# Changing an antibody Fv against a phage protein from Eubacteriales

Target, a phage protein from Eubacteriales: MEELEFIKNERLRLQETYLKEAKNIWTNFEGLEADKKHKKSYNEYRNKDYFLEGLQAKIEDILKDIDYYKGNK

Starting Fv: VH: EVQLVESGGGLIQPGGSLRLSCAASGFTFSSSDMSWVRQAPGKGLEWVSVIGTGGSTKYADSVKGRFTISRDNSKNTLYLQMSSLRAEDTAVYYCARDTGLYLDYWGQGTMVTVSS VL: DIQMTQSPFTLSASVGDRVTITCRASQSVFKFLNWYQQKPGKAPKLLIYAVSTLYSGVPSRFSGSESGTDFTLTISSLQPEDFATYYCQQELSSPYTFGQGTKVEIK

Co-folded model of the target and the binder:
């Protein structure tokens, strides 16, 4: 399903963006400052990804139901 | 299709100089970090250097001061200028696209042999 | 510098075997741990990045995990095309060091 693949790819893009930010934080900062910056970056990433995670799960459930009904009919 | 093609390898005497080139195509070269990784015959992989999109550079200690990584974004080409070459620099040299997290595309390598 | 120590050095296995390769970092690398596959005469190929994220097109029989500074690459059922040398790499801080490699051979 083209929509499912698009969502999965967007989630990977969000993850990679976050990981690059985290690498920059840990390379250029330390101690409490690094912890604060990292926590903020992680929370922003999780907020964006949370919506897509739910949407992906709903689409996967729909596809599973379709396969079930095909197999029973 | 992403392609990376290294060239410029060969046989060189110790103390000599050699410039490697890596021709890139199939992606926006100027938006990607680029790395050199080498592999001595029968040995493992050794990271050599990276150049960032803004021109920042980093080097392995074993080559620092002797090798210079550079890029020409107008020619989609990565370079490695090697000088004061030693026998231990003998290796296949790979260029690789560096996303900042991993090396996802690699060339097939060019062989540099440093021998008397 | 961060040293990456792989074990075993060489592993003999049969098609269908579950294969486990271990990589130990000398200090924390957070999630910046990658796995590459290399066949003789070929350039390395990325398999896994960020400890456990499969790169595009990589079969699901490959998986990665961590426990502290120990990292594991697992092949759940070895296939003929999986006989190769595998390298871990940390990409947290320069120099972005590789492990020494693990060669997976036919038993």
């Amino acid at each position: 399903m083209e929509e499912l693949e698009f969502i999965k790819n967007e989630r990977l893009r969000l993850q990679e963006t976050y990981l690059k930010e985290a690498k920059n934080i840990w390379t250029n900062f330390e101690g409490l400052e690094a912890d604060k910056k990292h926590k903020k970056s992680y929370n922003e990433y999780r907020n964006k990804d949370y919506f897509l995670e739910g949407l992906q799960a709903k689409i996967e459930d729909i596809l599973k139901d379709i396969d079930y009904y095909k197999g029973n009919k | 299709e992403v392609q990376l093609v290294e060239s410029g390898g060969g046989l060189i005497q110790p103390g000599g100089s050699l410039r490697l080139s890596c021709a890139a195509s199939g992606f926006t070269f100027s938006s990607s970090d680029m790395s050199w990784v080498r592999q001595a015959p029968g040995k493992g992989l050794e990271w050599v250097s990276v150049i960032g999109t803004g021109g920042s550079t980093k080097y392995a200690d074993s080559v620092k001061g002797r090798f210079t990584i550079s890029r020409d974004n107008s020619k989609n080409t990565l370079y490695l200028q090697m000088s004061s070459l030693r026998a231990e620099d003998t290796a296949v040299y790979y260029c690789a696209r560096d996303t900042g997290l991993y090396l996802d595309y690699w060339g097939q390598g060019t062989m540099v042999t440093v021998s008397s | 510098d961060i040293q990456m120590t792989q074990s075993p050095f060489t592993l003999s296995a049969s098609v269908g075997d579950r294969v486990t390769i271990t990589c130990r970092a000398s200090q924390s690398v957070f999630k910046f741990l990658n796995w590459y596959q290399q066949k003789p005469g070929k350039a390395p190929k990325l398999l896994i990045y960020a400890v456990s994220t499969l790169y595009s097109g990589v079969p699901s029989r490959f998986s990665g995990s961590e426990s502290g500074t120990d990292f594991t690459l697992t092949i759940s059922s070895l296939q003929p095309e999986d006989f190769a040398t595998y390298y871990c790499q940390q990409e947290l801080s320069s120099p972005y060091t590789f492990g020494q490699g693990t060669k997976v051979e036919i038993k």

All structures and outcomes here are computed predictions, with no experimental check.

## Round 1: H:Thr99Ala + H:Gly100Arg

Both changes lie in CDR-H3, where the backbones of H:Thr99 and H:Gly100 hydrogen-bond to target Lys20 and Lys23, respectively. (H: and L: mark the heavy and light chains, each numbered sequentially; unprefixed residues are the target's.)

Think of this pair as a large downgrade to predicted binding. No reliable complex emerges, and the starting Fv remains the baseline. Arginine may be repelled by the lysines, though the alanine could also be responsible.

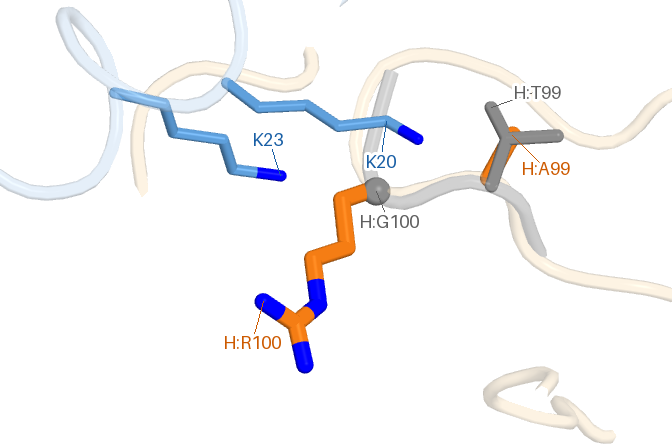
H:Thr99Ala + H:Gly100Arg overlaid on the earlier pose near Lys20 and Lys23, with old side chains gray, new ones orange and target residues blue. Each close-up shows one of several predicted models, with close polar atoms joined by dashes; the description keeps to bonds found in a majority of the models.

## Round 2: H:Leu101Tyr + L:Phe30Asn + L:Tyr96Gln

H:Leu101 in CDR-H3 rests against Glu16, Leu19 and Lys20. L:Phe30 in CDR-L1 contacts His38, and L:Tyr96 in CDR-L3 grazes Lys23.

In this mutant, predicted binding is greatly diminished, so the baseline stays. Its placement on the target is uncertain. Each change disturbs a hydrophobic or aromatic side chain, and their effects cannot be separated.

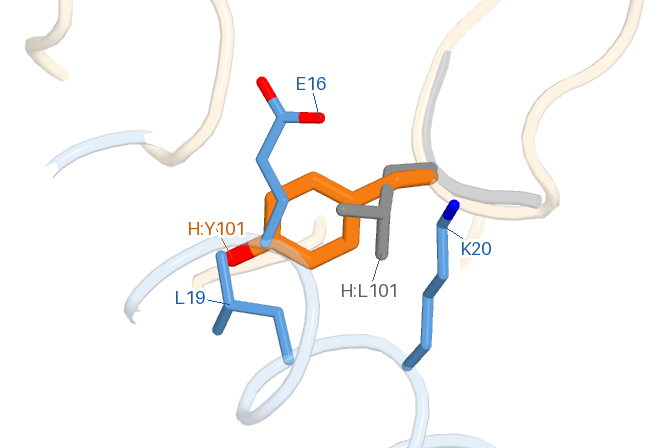
H:Leu101Tyr overlaid on the earlier pose, with Glu16, Leu19 and Lys20.

## Round 3: H:Thr99Gln + H:Tyr102Asn

H:Thr99 bonds to Lys20 through its backbone, while H:Tyr102, also in CDR-H3, lies against Glu16 and hydrogen-bonds to it.

Benchmarked against the baseline, the variant ranks lower for predicted binding and is dropped. It has no dependable pose. Asparagine may be too short to replace tyrosine at Glu16, but the glutamine could contribute too.

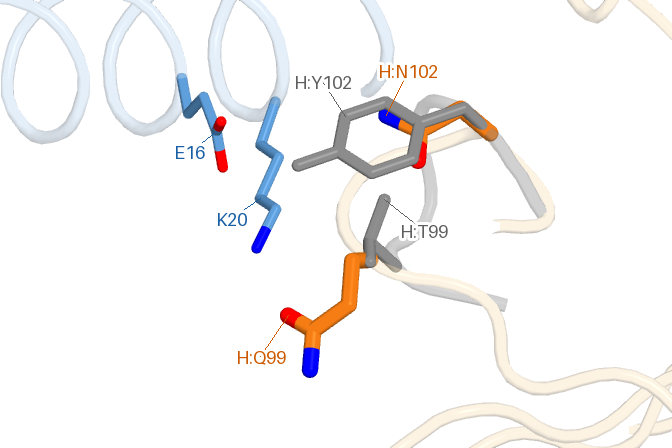
H:Thr99Gln + H:Tyr102Asn overlaid on the earlier pose, with Glu16 and Lys20.

## Round 4: H:Leu101Thr

This round changes only the leucine that meets Glu16, Leu19 and Lys20 on the target helix.

The change amounts to a large downgrade in predicted binding and is discarded. The complex cannot be modelled with confidence. Threonine is shorter and more polar, so it probably fails to cover Leu19 and the aliphatic stems of the charged neighbors.

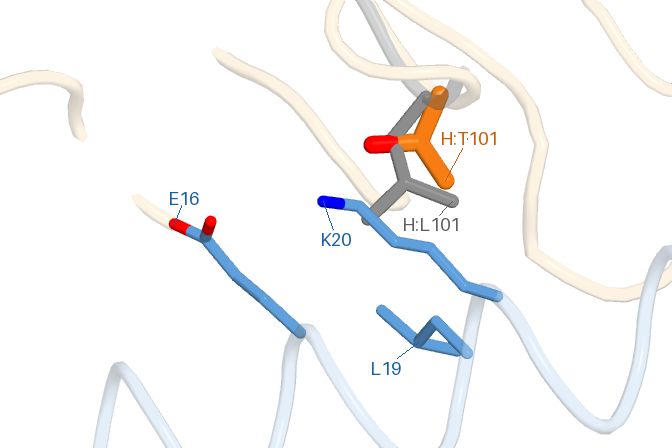
H:Leu101Thr overlaid on the earlier pose, with Glu16, Leu19 and Lys20.

## Round 5: H:Gly100Glu

H:Gly100 has no side chain and holds Lys23 by a backbone hydrogen bond.

The mutant shows enhanced predicted binding and becomes the baseline. Glutamate keeps the same bond and makes no new contact, so the contacts alone do not explain the gain. A negative charge near Lys20 and Lys23 plausibly helps.

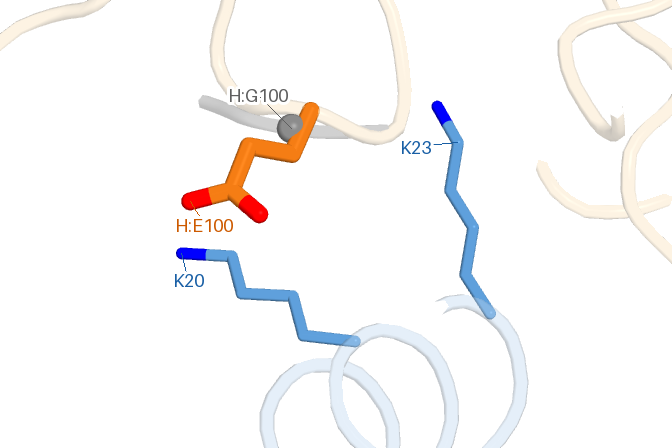
H:Gly100Glu with Lys20 and Lys23.

## Round 6: L:Lys31Val + L:Ala50Asp + L:Leu92Met

L:Lys31 in CDR-L1 leans on Leu19. L:Ala50 in CDR-L2 brushes Gln15 and Leu19, and L:Leu92 in CDR-L3 brushes Lys23 and Thr27.

Against the baseline, this variant ranks far lower for predicted binding and is set aside. No trustworthy pose results. Aspartate may sit poorly beside nonpolar Leu19, or valine may lack the lysine's reach; no change is isolated.

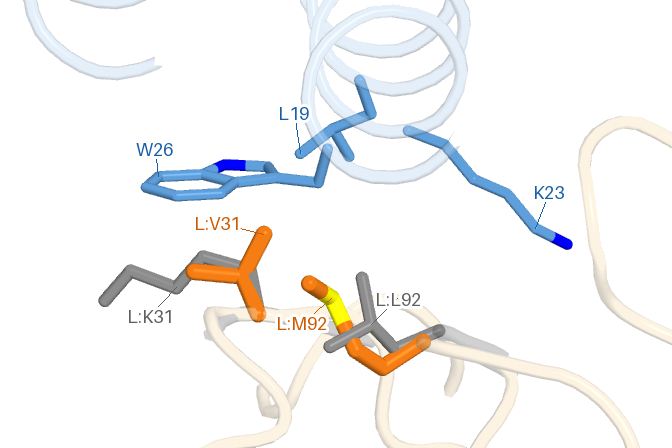
L:Leu92Met and L:Lys31Val overlaid on the earlier pose, with Leu19, Lys23 and Trp26.

## Round 7: L:Phe32Tyr

The ring of L:Phe32 in CDR-L1 lies across Leu19, Ala22 and Lys23.

Think of this change as an upgrade to predicted binding, and as the new baseline. Tyrosine still covers Leu19 and Lys23, though no longer Ala22, and now hydrogen-bonds to the backbone of Leu19 and to Lys23. The added hydroxyl probably anchors a ring that already fits.

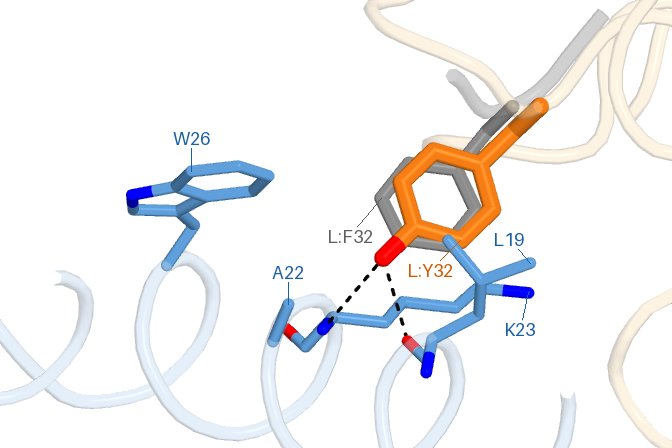
L:Phe32Tyr with Leu19, Ala22, Lys23 and Trp26.

## Round 8: L:Tyr32Trp

Tryptophan replaces the tyrosine that supplies both packing and hydrogen bonds at Leu19 and Lys23.

Predicted binding of the mutant is sharply diminished, and tyrosine stays. The Fv finds no convincing position. The indole lacks the hydroxyl, but so does phenylalanine, so its greater bulk may be an added problem.

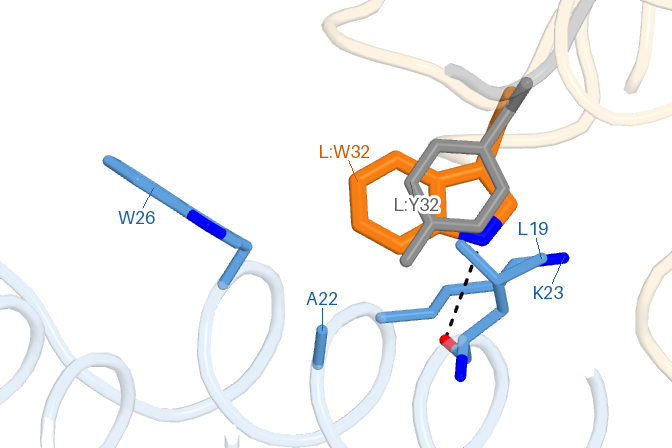
L:Tyr32Trp with Leu19, Ala22, Lys23 and Trp26.

## Round 9: L:Ala50Ile

The methyl group of L:Ala50 only just reaches Gln15 and Leu19.

Compared with the baseline, the variant ranks far lower for predicted binding and is not kept. Isoleucine presses against Leu19, but L:Thr53 loses its hydrogen bond to Gln15. In these surroundings, the branched side chain may displace CDR-L2 at a cost that outweighs the packing.

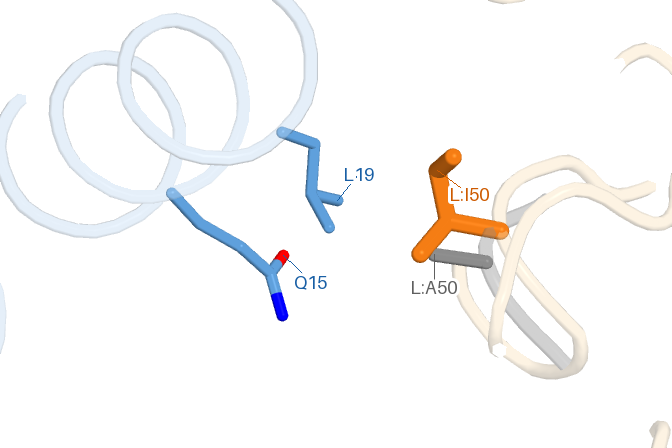
L:Ala50Ile with Gln15 and Leu19.

## Round 10: L:Glu91Gln

L:Glu91 in CDR-L3 hydrogen-bonds to Lys23 through its backbone.

Consider this a neutral change for predicted binding; the baseline keeps glutamate. Glutamine makes the same backbone bond, which suggests that side-chain charge matters little here.

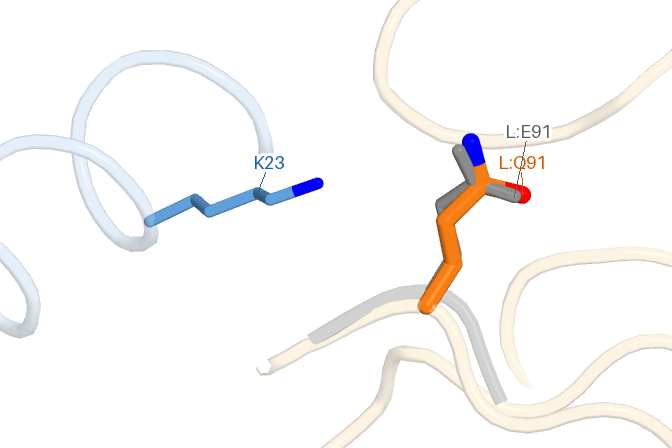
L:Glu91Gln with Lys23.

## Round 11: L:Thr53Tyr

L:Thr53 in CDR-L2 forms a hydrogen bond with Gln15.

The mutant has diminished predicted binding and is dropped. The new ring lies against Gln15 without bonding to it. Nearby L:Tyr49 takes up a hydrogen bond to Gln15 but loses its packing against Glu16, so the larger residue seems to force an unfavorable rearrangement.

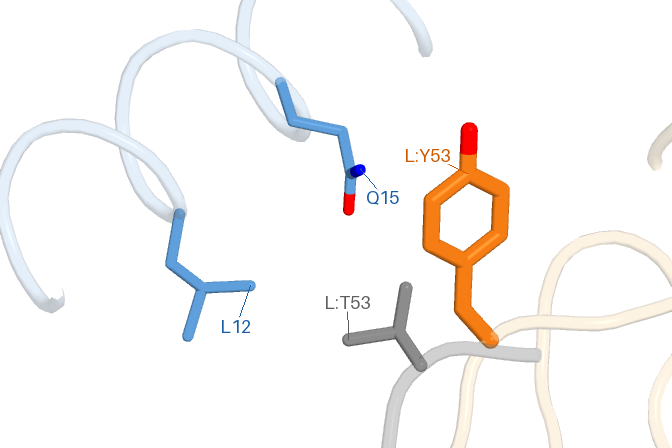
L:Thr53Tyr with Leu12 and Gln15.

## Round 12: H:Thr53Asp

This threonine, in CDR-H2, makes no consistent contact with the target.

Benchmarked against the baseline, the variant ranks about equally for predicted binding and is not adopted. Aspartate also stays clear of the target, probably too far away for its charge to matter.

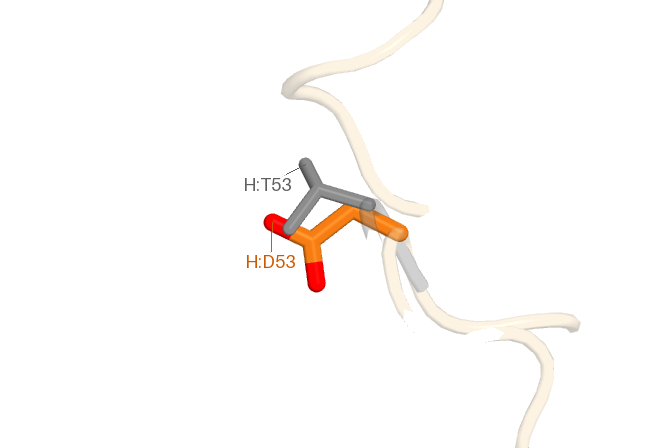
H:Thr53Asp, with no target residue near enough to draw.

## Round 13: L:Tyr49Met + L:Glu91Gln + L:Leu92Arg

Framework residue L:Tyr49 lies against Glu16 and hydrogen-bonds to it. L:Glu91 has its backbone bond to Lys23, and L:Leu92 lightly touches Lys23 and Trp26.

Think of the combination as an upgrade to predicted binding; all three changes enter the baseline. Methionine contacts Glu16 without the hydrogen bond, and glutamine retains the bond to Lys23. Arginine settles against Trp26, while L:Phe30 gains contact with Leu19.

Arginine often pairs well with an indole ring, which may explain the gain. L:Glu91Gln was neutral alone, but neither of the other changes is isolated.

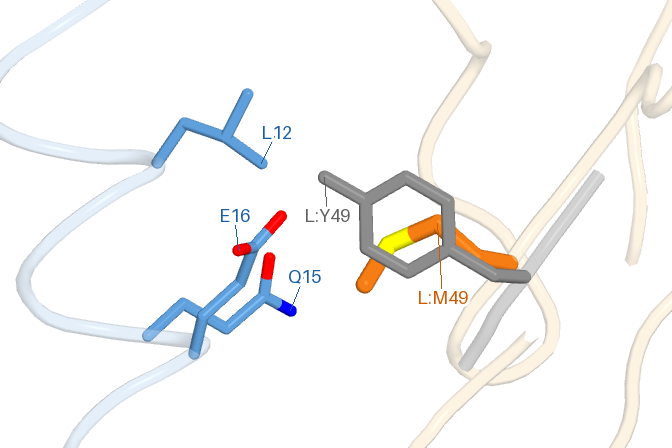
L:Tyr49Met with Leu12, Gln15 and Glu16.

## Round 14: H:Leu101Pro + L:Phe30Tyr

H:Leu101 still meets Glu16, Leu19 and Lys20, while L:Phe30 now nestles among Tyr18, Leu19 and Trp26.

In this mutant, predicted binding falls steeply, and the baseline holds. No credible pose is found. Proline removes the leucine's reach and constrains the loop, a likely cost given round 4, although the added hydroxyl at L:30 may also be unwelcome.

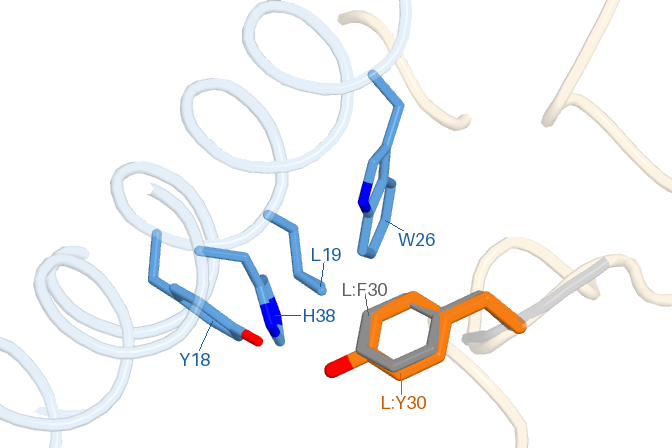
L:Phe30Tyr overlaid on the earlier pose, with Tyr18, Leu19, Trp26 and His38.

## Round 15: H:Leu101Phe + H:Tyr102His + L:Phe30Leu

These changes replace the leucine over Glu16, Leu19 and Lys20, the tyrosine bonded to Glu16, and the phenylalanine beside Tyr18, Leu19 and Trp26.

Set against the baseline, the variant ranks far lower for predicted binding and is discarded. Its binding geometry is unresolved. The replacements preserve much of the chemistry, so shape may be what matters, though the loss cannot be assigned to one position.

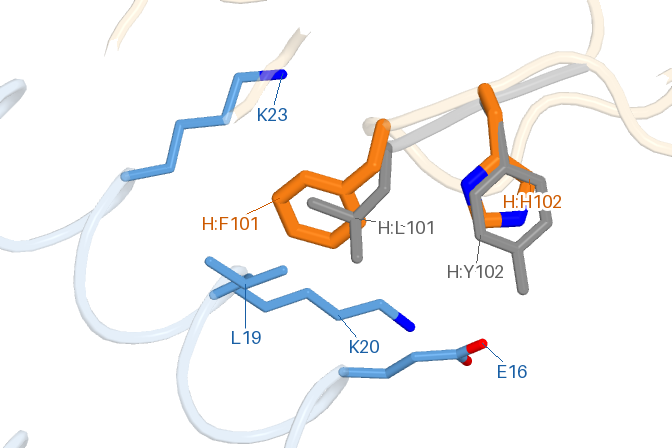
H:Leu101Phe + H:Tyr102His overlaid on the earlier pose, with Glu16, Leu19, Lys20 and Lys23.

## Round 16: L:Ala50Ile + L:Ser94Pro

L:Ala50 skims Gln15 and Leu19, while L:Ser94 in CDR-L3 has no lasting target contact.

The pair is an upgrade to predicted binding and becomes the baseline. Isoleucine contacts Glu16 and Leu19, and proline stays off the target. H:Glu100 gains packing against Lys20. L:Thr53 trades its Gln15 hydrogen bond for contact with Leu12, and L:Met49 leaves Glu16.

The same isoleucine fared badly in round 9, where that hydrogen bond was also lost. Methionine at L:49 may now leave it room, or proline may stiffen CDR-L3 helpfully. Its value appears to depend on the surrounding sequence.

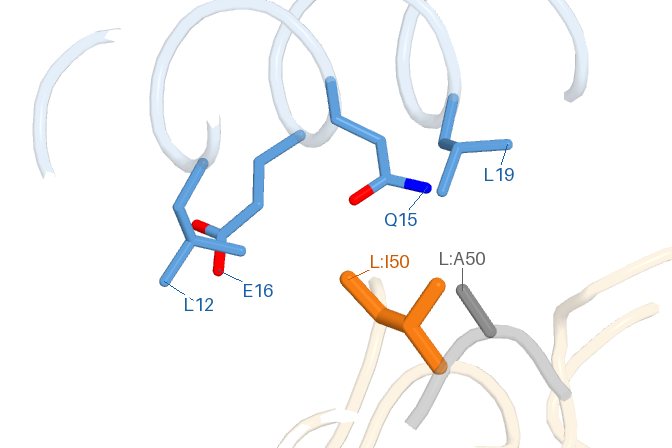
L:Ala50Ile with Leu12, Gln15, Glu16 and Leu19.

## Round 17: L:Tyr32Val

L:Tyr32 hydrogen-bonds to the backbone of Leu19 and to Lys23, and its ring contacts both residues as well as Trp26.

The mutant's predicted binding is greatly diminished, so tyrosine remains. Valine makes no sustained contact, and L:Lys31 loses Leu19, although H:Thr99 regains a backbone bond to Lys20. Valine is probably too short to reach the helix, and it has no hydroxyl to offer.

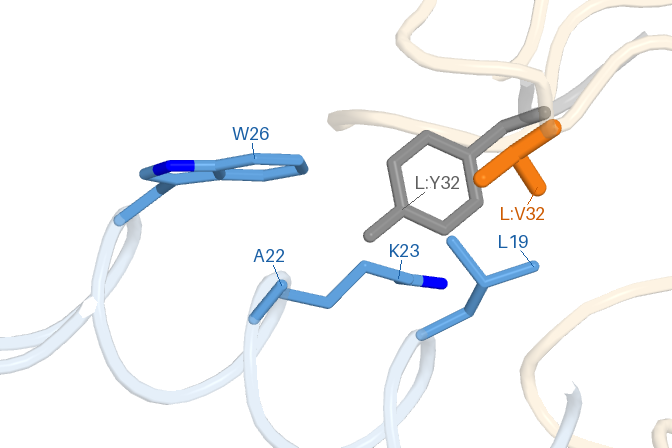
L:Tyr32Val with Leu19, Ala22, Lys23 and Trp26.

## The final design

The best design is the baseline from round 16, carrying H:Gly100Glu + L:Phe32Tyr + L:Tyr49Met + L:Ala50Ile + L:Glu91Gln + L:Leu92Arg + L:Ser94Pro. It ranks far above the start for predicted binding, and its interface is modelled with confidence.

Final Fv: VH: EVQLVESGGGLIQPGGSLRLSCAASGFTFSSSDMSWVRQAPGKGLEWVSVIGTGGSTKYADSVKGRFTISRDNSKNTLYLQMSSLRAEDTAVYYCARDTELYLDYWGQGTMVTVSS VL: DIQMTQSPFTLSASVGDRVTITCRASQSVFKYLNWYQQKPGKAPKLLIMIVSTLYSGVPSRFSGSESGTDFTLTISSLQPEDFATYYCQQQRSPPYTFGQGTKVEIK

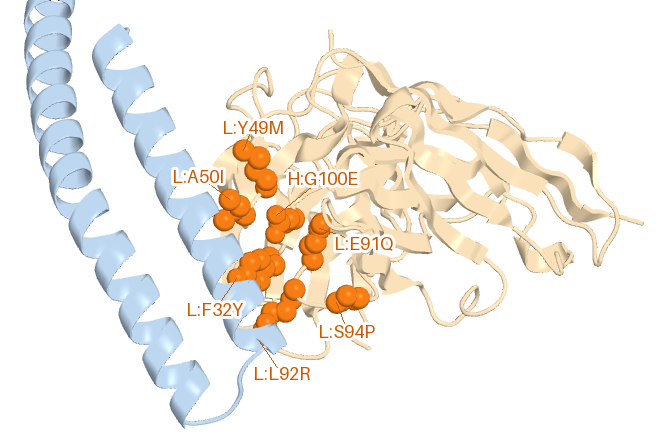
The whole final complex, with the target pale blue, the binder pale orange and side chains that differ from the start as orange spheres.

## What this target wants from a binder

The predictions favor a binder that covers the helical face from Leu12 to Trp26, with nonpolar surface around Leu19. H:Leu101, L:Phe30, L:Lys31, L:Tyr32 and L:Ile50 all converge on that leucine. The clearest preferences are leucine at H:101, where every variant carrying a replacement fares far worse, and tyrosine at L:32, which combines a ring of suitable size with hydrogen bonding.

Around this core, the predictions favor glutamate at H:100, near Lys20 and Lys23. Lys23 also takes backbone bonds from H:100 and L:91, and the latter accepts glutamate or glutamine. Tyrosine at H:102 serves Glu16, while phenylalanine at L:30 and arginine at L:92 meet Trp26, though these positions are only tested in combination. Isoleucine at L:50 is favored only alongside the later light-chain changes.

The predictions argue against a short, polar residue at H:101, tryptophan or valine at L:32, and a bulky ring at L:53.